Substitution analysis of a minibinder against a dinitrogenase iron-molybdenum cofactor biosynthesis domain-containing protein

The target is a bacterial dinitrogenase iron-molybdenum cofactor biosynthesis domain-containing protein.

Target sequence: MNPLIAVTSQNRKTVTSHAGLCRKFWLYPIENGMPGERRLVELAKDESFRATPGGLPAALTGITAFISQGMGQGMLMRLQRMGVQGWITAEADPDAAVQAFLRGEASAQPEEHGPEQDHDHEDEDED

Starting binder sequence: SYEERAEELMRQLERYAREGEMSDELVIMFIVRAQSLIQEIRARGGSEEARRIAERLREAFRRFIEEYRERQRRKAAAQ

All structures and effects described here are computed rather than measured, and real binding may differ.

The first design, V27F/Q72A, is a better predicted binder than the starting sequence. V27, on the binder's second helix, makes no stable contact, whereas the larger F27 reaches G33 in a target loop. On the third helix, A72 keeps the contact that Q72 made with target N32, and binder R69 gains a hydrogen bond to the G33 backbone. An aromatic ring can lie close against glycine, which may help, although the two effects are not separated. This design becomes the parent sequence.

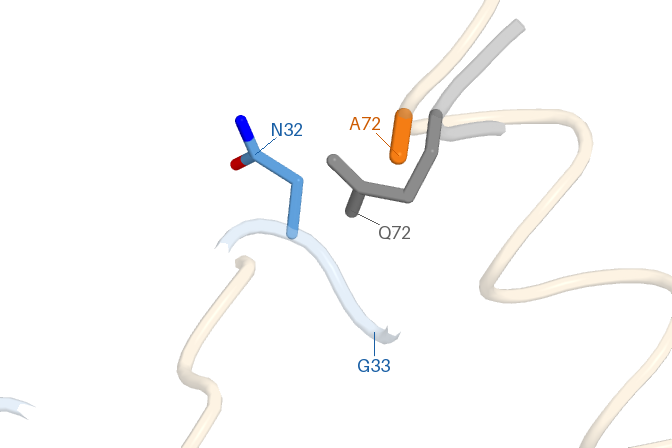
Q72A near target N32 and G33, with the old side chain in gray, the new one in orange and target residues in blue. In every panel, a dashed line is a polar contact in that particular model; some don't hold up in repeat predictions, and the text doesn't count them.

D24S/E25P comes out behind the parent sequence in the prediction. Binder D24, early in the second helix, lies against target P3, I30, E31 and N32 and hydrogen bonds to the backbone of N32 and G33. S24 bonds to the backbone of I30 and N32 but loses the G33 bond and most of the packing. Position 25 only grazes target M1 and P3 in either form, so the smaller serine is the likelier cause.

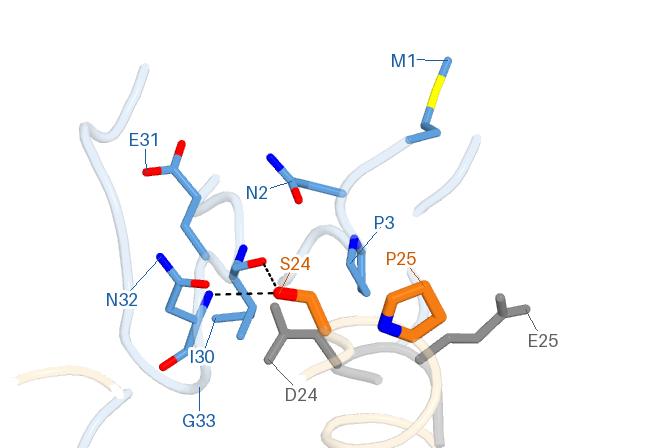
D24S/E25P with target M1 to P3 and I30 to G33.

D24Q/K75A underperforms by a wide margin in silico. The longer, neutral Q24 hydrogen bonds to target N2 and retains P3 and the N32 backbone, but gives up I30, E31 and G33. Binder position 75 has no stable contact before or after, which points to the loosened hold on the loop without isolating it.

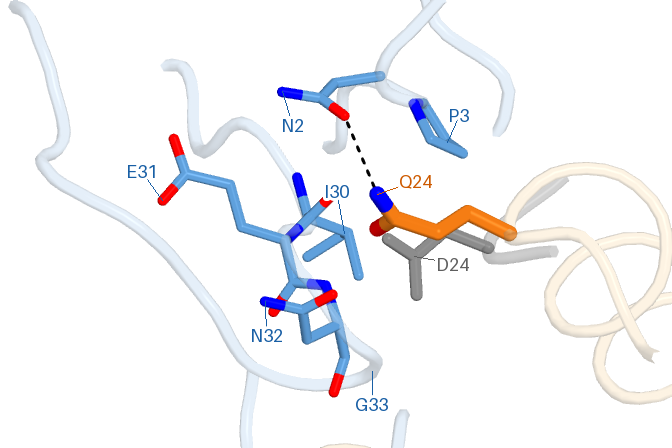
D24Q with target N2, P3 and I30 to G33.

I28L/I38L is computed to be favorable. In the second helix, L28 keeps target P3 and T64 and exchanges I30 for I5, a strand residue, while binder F27 picks up I30. L38 just brushes target G104, and binder Q39 gains a hydrogen bond to target Q85. Leucine branches farther from the backbone than isoleucine and suits helices well, so either fit or helix stability could contribute. Both substitutions enter the parent sequence.

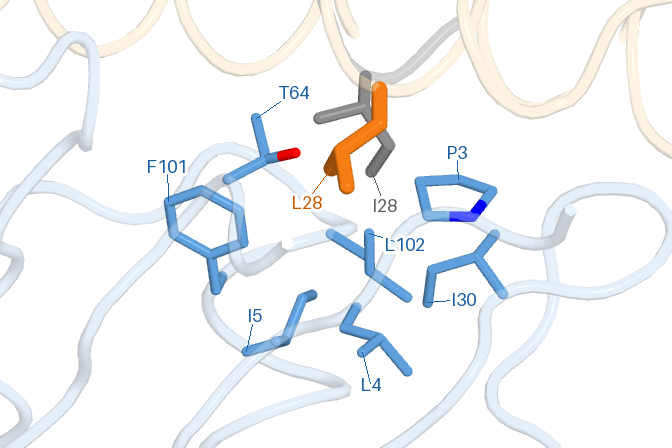
I28L with target P3, I5, I30 and T64.

Q39I/Y68Q is a poorer predicted binder. I39 touches target S107 but cannot make the hydrogen bond to Q85. On the binder's third helix, Q68 loses the contacts of the tyrosine ring with target N32 and G33, and neighboring R69 also releases G33. Either loss could account for the result.

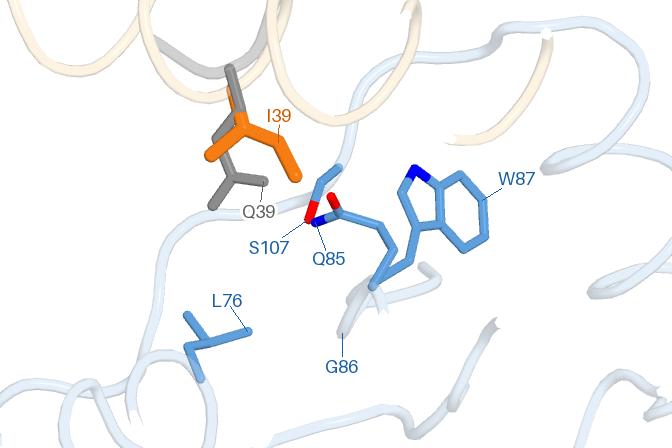
Q39I with target Q85, W87 and S107.

D24N alone is computed to be unfavorable. Asparagine is nearly the same size as aspartate, yet it loses the packing with target I30 and N32 and the bond to the G33 backbone, while gaining a bond to target N2. A short carboxylate can accept hydrogen bonds from successive backbone NH groups, which may explain why serine, glutamine and asparagine all hold this loop less completely.

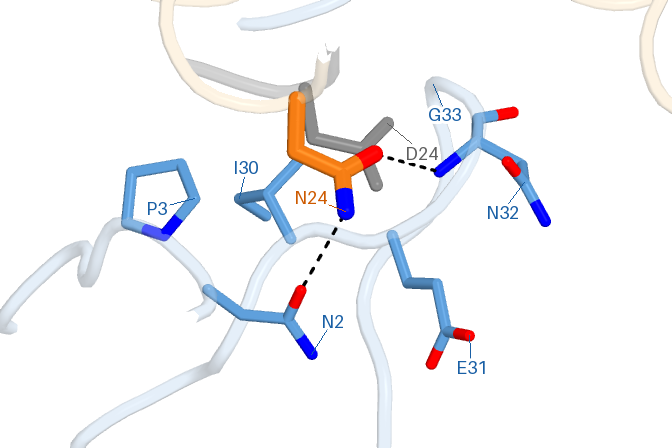
D24N with target N2, P3 and I30 to G33.

Q35Y/I65D falls far behind in the prediction. In the parent sequence, Q35 on the second helix sits against target W87, F101 and G104 and hydrogen bonds to W87 and the backbone of F101 and E105. Binder I65 touches target R103. The new complex cannot be modelled reliably, so its contacts are unknown. Tyrosine may crowd the glutamine's site, and aspartate may destabilize the third helix.

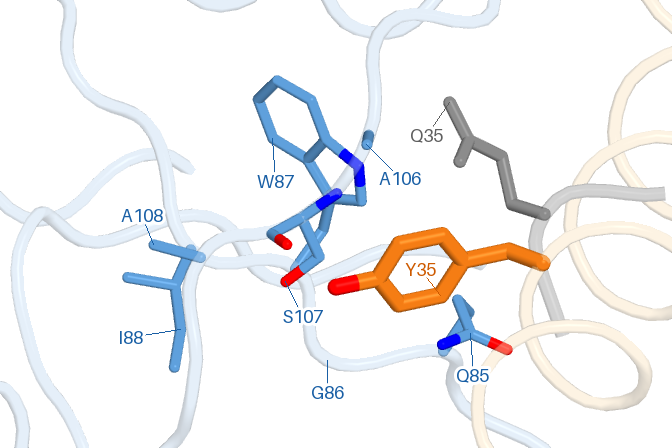
Q35Y, laid onto the parent sequence's pose, with target Q85 to I88 and A106 to A108.

L28I/Q35S underperforms in silico. The restored I28 touches target P3 and I30 but not I5 or T64. S35 keeps only the bond to the target E105 backbone, apparently being too short to span the site between W87 and F101. The binder's F27 also loses target I30, and its Q39 loses target Q85, so the cost cannot be assigned to one position.

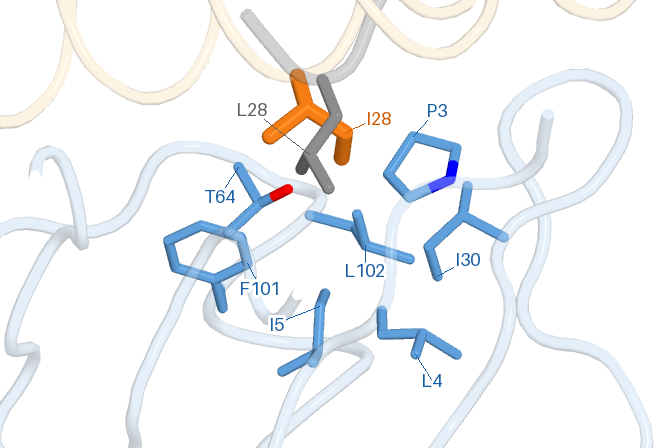
L28I with target P3, I5, I30 and T64.

D24Y/Y68W is a much poorer predicted binder. Both parent residues meet the target loop at N32 and G33, and both replacements are bulkier. Their placement is too uncertain to give contacts, but loss of the carboxylate and crowding of the loop are plausible causes.

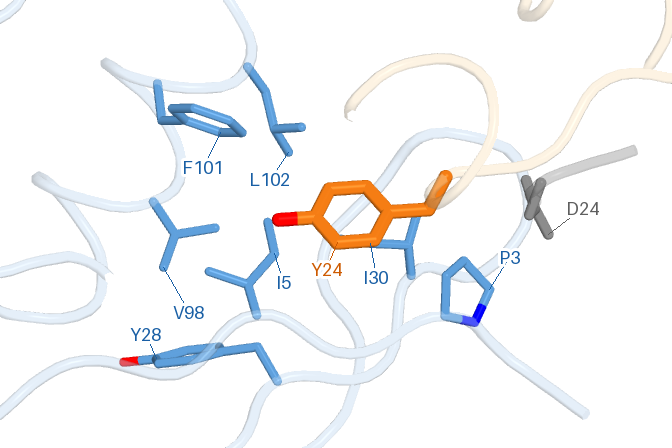
D24Y, laid onto the parent sequence's pose, with target P3, I5, Y28, I30, F101 and L102.

F27G/R58H comes out behind in the prediction. G27 loses the ring's contacts with target I30 and G33, and binder D24 also loses I30. On the third helix, H58 rests against target G104, which R58 only skimmed. That gain probably does not offset removing the ring and placing a flexible glycine within a helix.

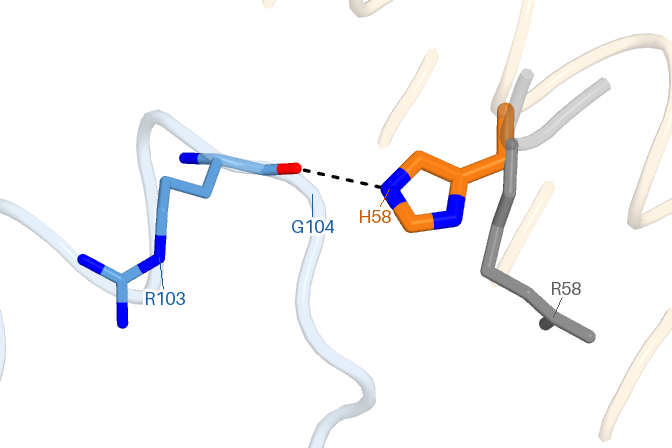
R58H with target R103 and G104.

The single substitution R69A is computed to be unfavorable. Binder R69 extends from the third helix to target G33 and M34 and hydrogen bonds to the G33 backbone. Alanine makes no lasting contact, and binder D24 again loses target I30. The long hydrogen bond donor appears to help secure this loop.

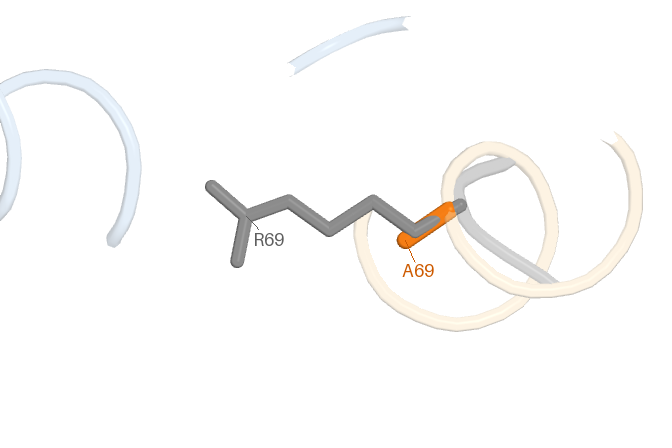
The R69A site, with the old binder laid onto the new pose and no target residue close enough to be drawn.

L28R also gives a poorer predicted binder. R28 retains target P3 and T64 but loses I5. Despite new contacts with target Q85 farther along the helix, binder D24 loses target I30, E31 and its bond to the N32 backbone. A long, charged side chain seems ill suited to this largely nonpolar patch and may shift the neighboring anchor.

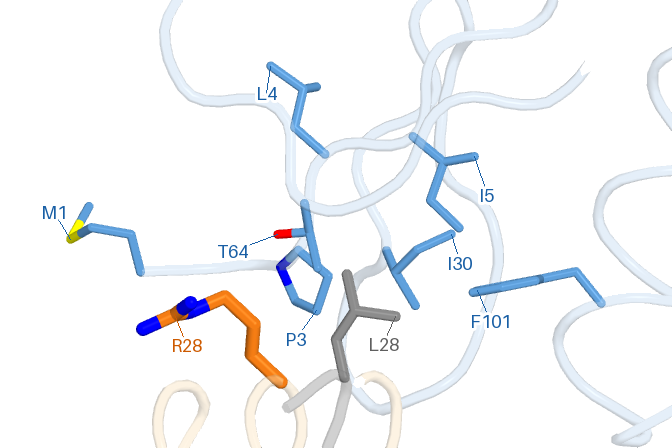
L28R with target P3, I5, I30 and T64.

I31A outperforms the parent sequence in silico. Binder I31 lies against F101 and L102 in a target helix, whereas A31 makes only glancing contact with L102. Farther along the second helix, binder S36 gains a hydrogen bond to target Q85 and binder Q39 reaches target S107. Removing bulk may let the helix settle better against the target, despite the local loss of hydrophobic contact. I31A is carried into the parent sequence.

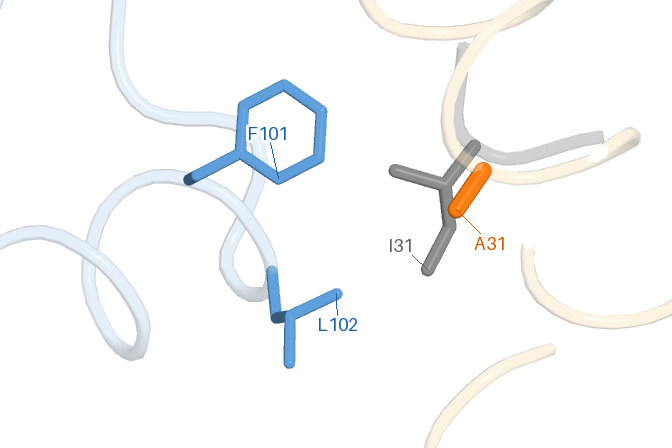
I31A with target F101 and L102.

Q12E/Y16K underperforms in silico. Both positions lie on the binder's first helix and have no stable target contact before or after, so the contacts do not explain the result.

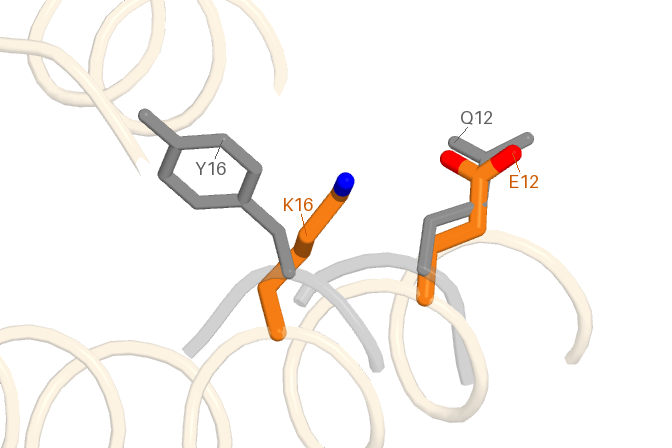
Q12E/Y16K, with no target residue close enough to be drawn.

F27Q/S36R is computed to be strongly unfavorable. Q27 keeps target G33 but loses the nonpolar contact with I30. R36 touches target Q80 instead of bonding to Q85, and binder R42 loses target A106. As with glycine, replacing the ring at 27 accompanies a decline, although the large arginine may share responsibility.

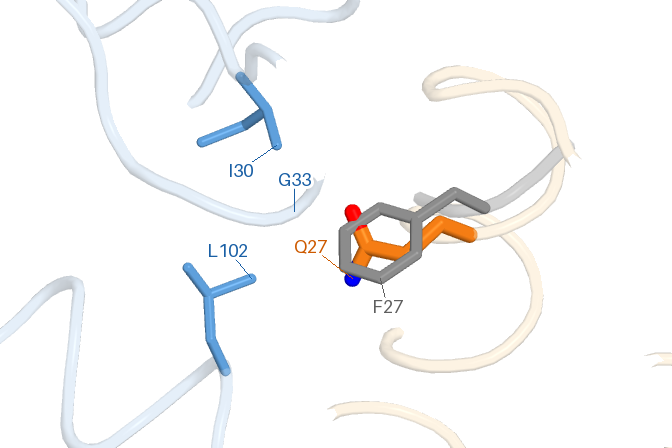
F27Q with target I30, G33 and L102.

A34S is about level with the parent sequence in the prediction and is not retained. Neither side chain at this second-helix position engages the target, consistent with a small hydroxyl making little difference.

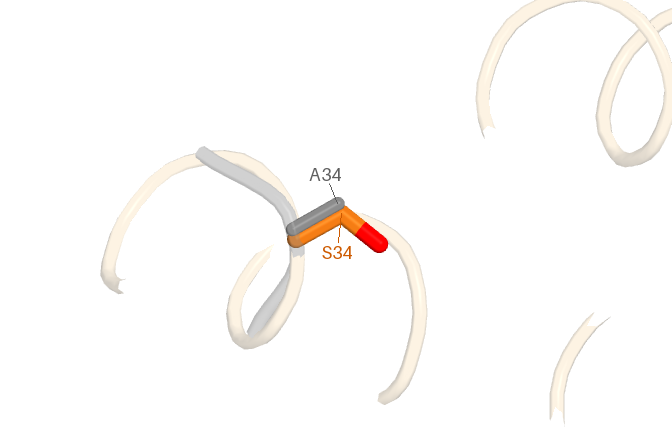
A34S, with no target residue close enough to be drawn.

Q35N/R58Q performs about the same in silico, and the parent sequence stays unchanged. The shorter N35 keeps its packing and backbone bond with target F101 but loses W87, G104 and E105. Q58 retains target G104 and adds hydrogen bonds to the backbone of R103 and G104. A gain at 58 may balance a loss at 35, though neither is tested alone.

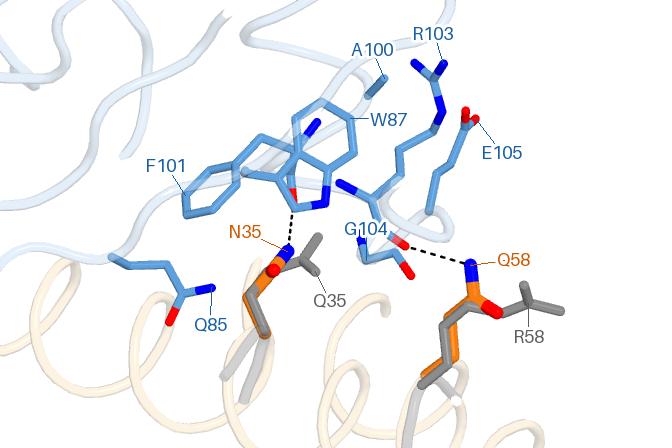
Q35N/R58Q with target W87, F101 and R103 to E105.

Q35M/A72V comes out far behind in the prediction, with no dependable model of the complex. Methionine resembles glutamine in length but lacks the amide that bonds to target W87, F101 and E105. Valine adds a branched side chain, less suited to a helix, where binder A72 meets target N32. Either could be responsible.

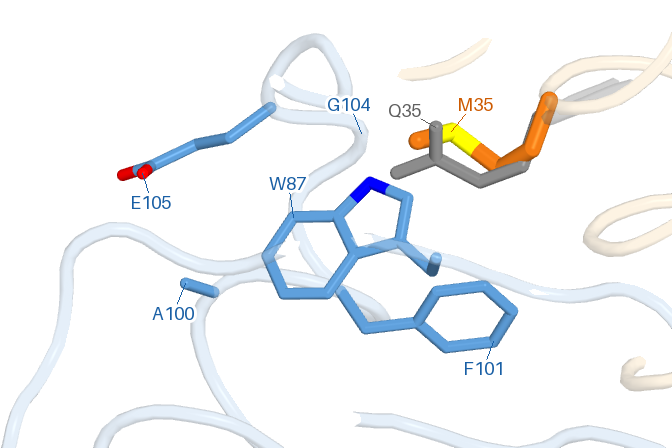
Q35M with target W87, F101, G104 and E105.

The best design overall carries V27F/I28L/I31A/I38L/Q72A. It is a much better predicted binder than the starting sequence, and its interface is modelled with confidence.

Final binder sequence: SYEERAEELMRQLERYAREGEMSDELFLMFAVRAQSLLQEIRARGGSEEARRIAERLREAFRRFIEEYRERARRKAAAQ

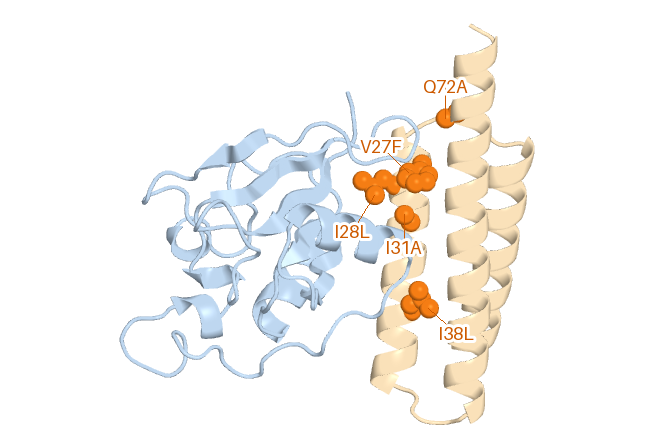
The final complex, with the target in pale blue, the binder in pale orange and side chains that differ from the start as orange spheres.

The predictions favor a binder that holds the target loop from I30 to M34 with two helices. Binder D24 supplies a short carboxylate and R69 a long donor for the loop's backbone, while the rings of F27 and Y68 cover G33, with a small A72 beside N32. The nonpolar patch around target P3, I5 and T64 favors leucine at binder position 28, and position 31, facing target F101 and L102, does better with alanine than isoleucine. Near target W87 and the backbone from F101 to E105, the predictions favor an amide at binder position 35, either glutamine or asparagine paired with Q58. Binder S36 and Q39 provide polar partners for target Q85.

Single substitutions argue against neutralizing binder D24, shortening R69, placing arginine at 28 or restoring isoleucine at 31. Paired substitutions suggest, less directly, avoiding loss of the ring at binder positions 27 or 68, aromatic bulk at 24, loss of the amide at 35 and arginine at 36.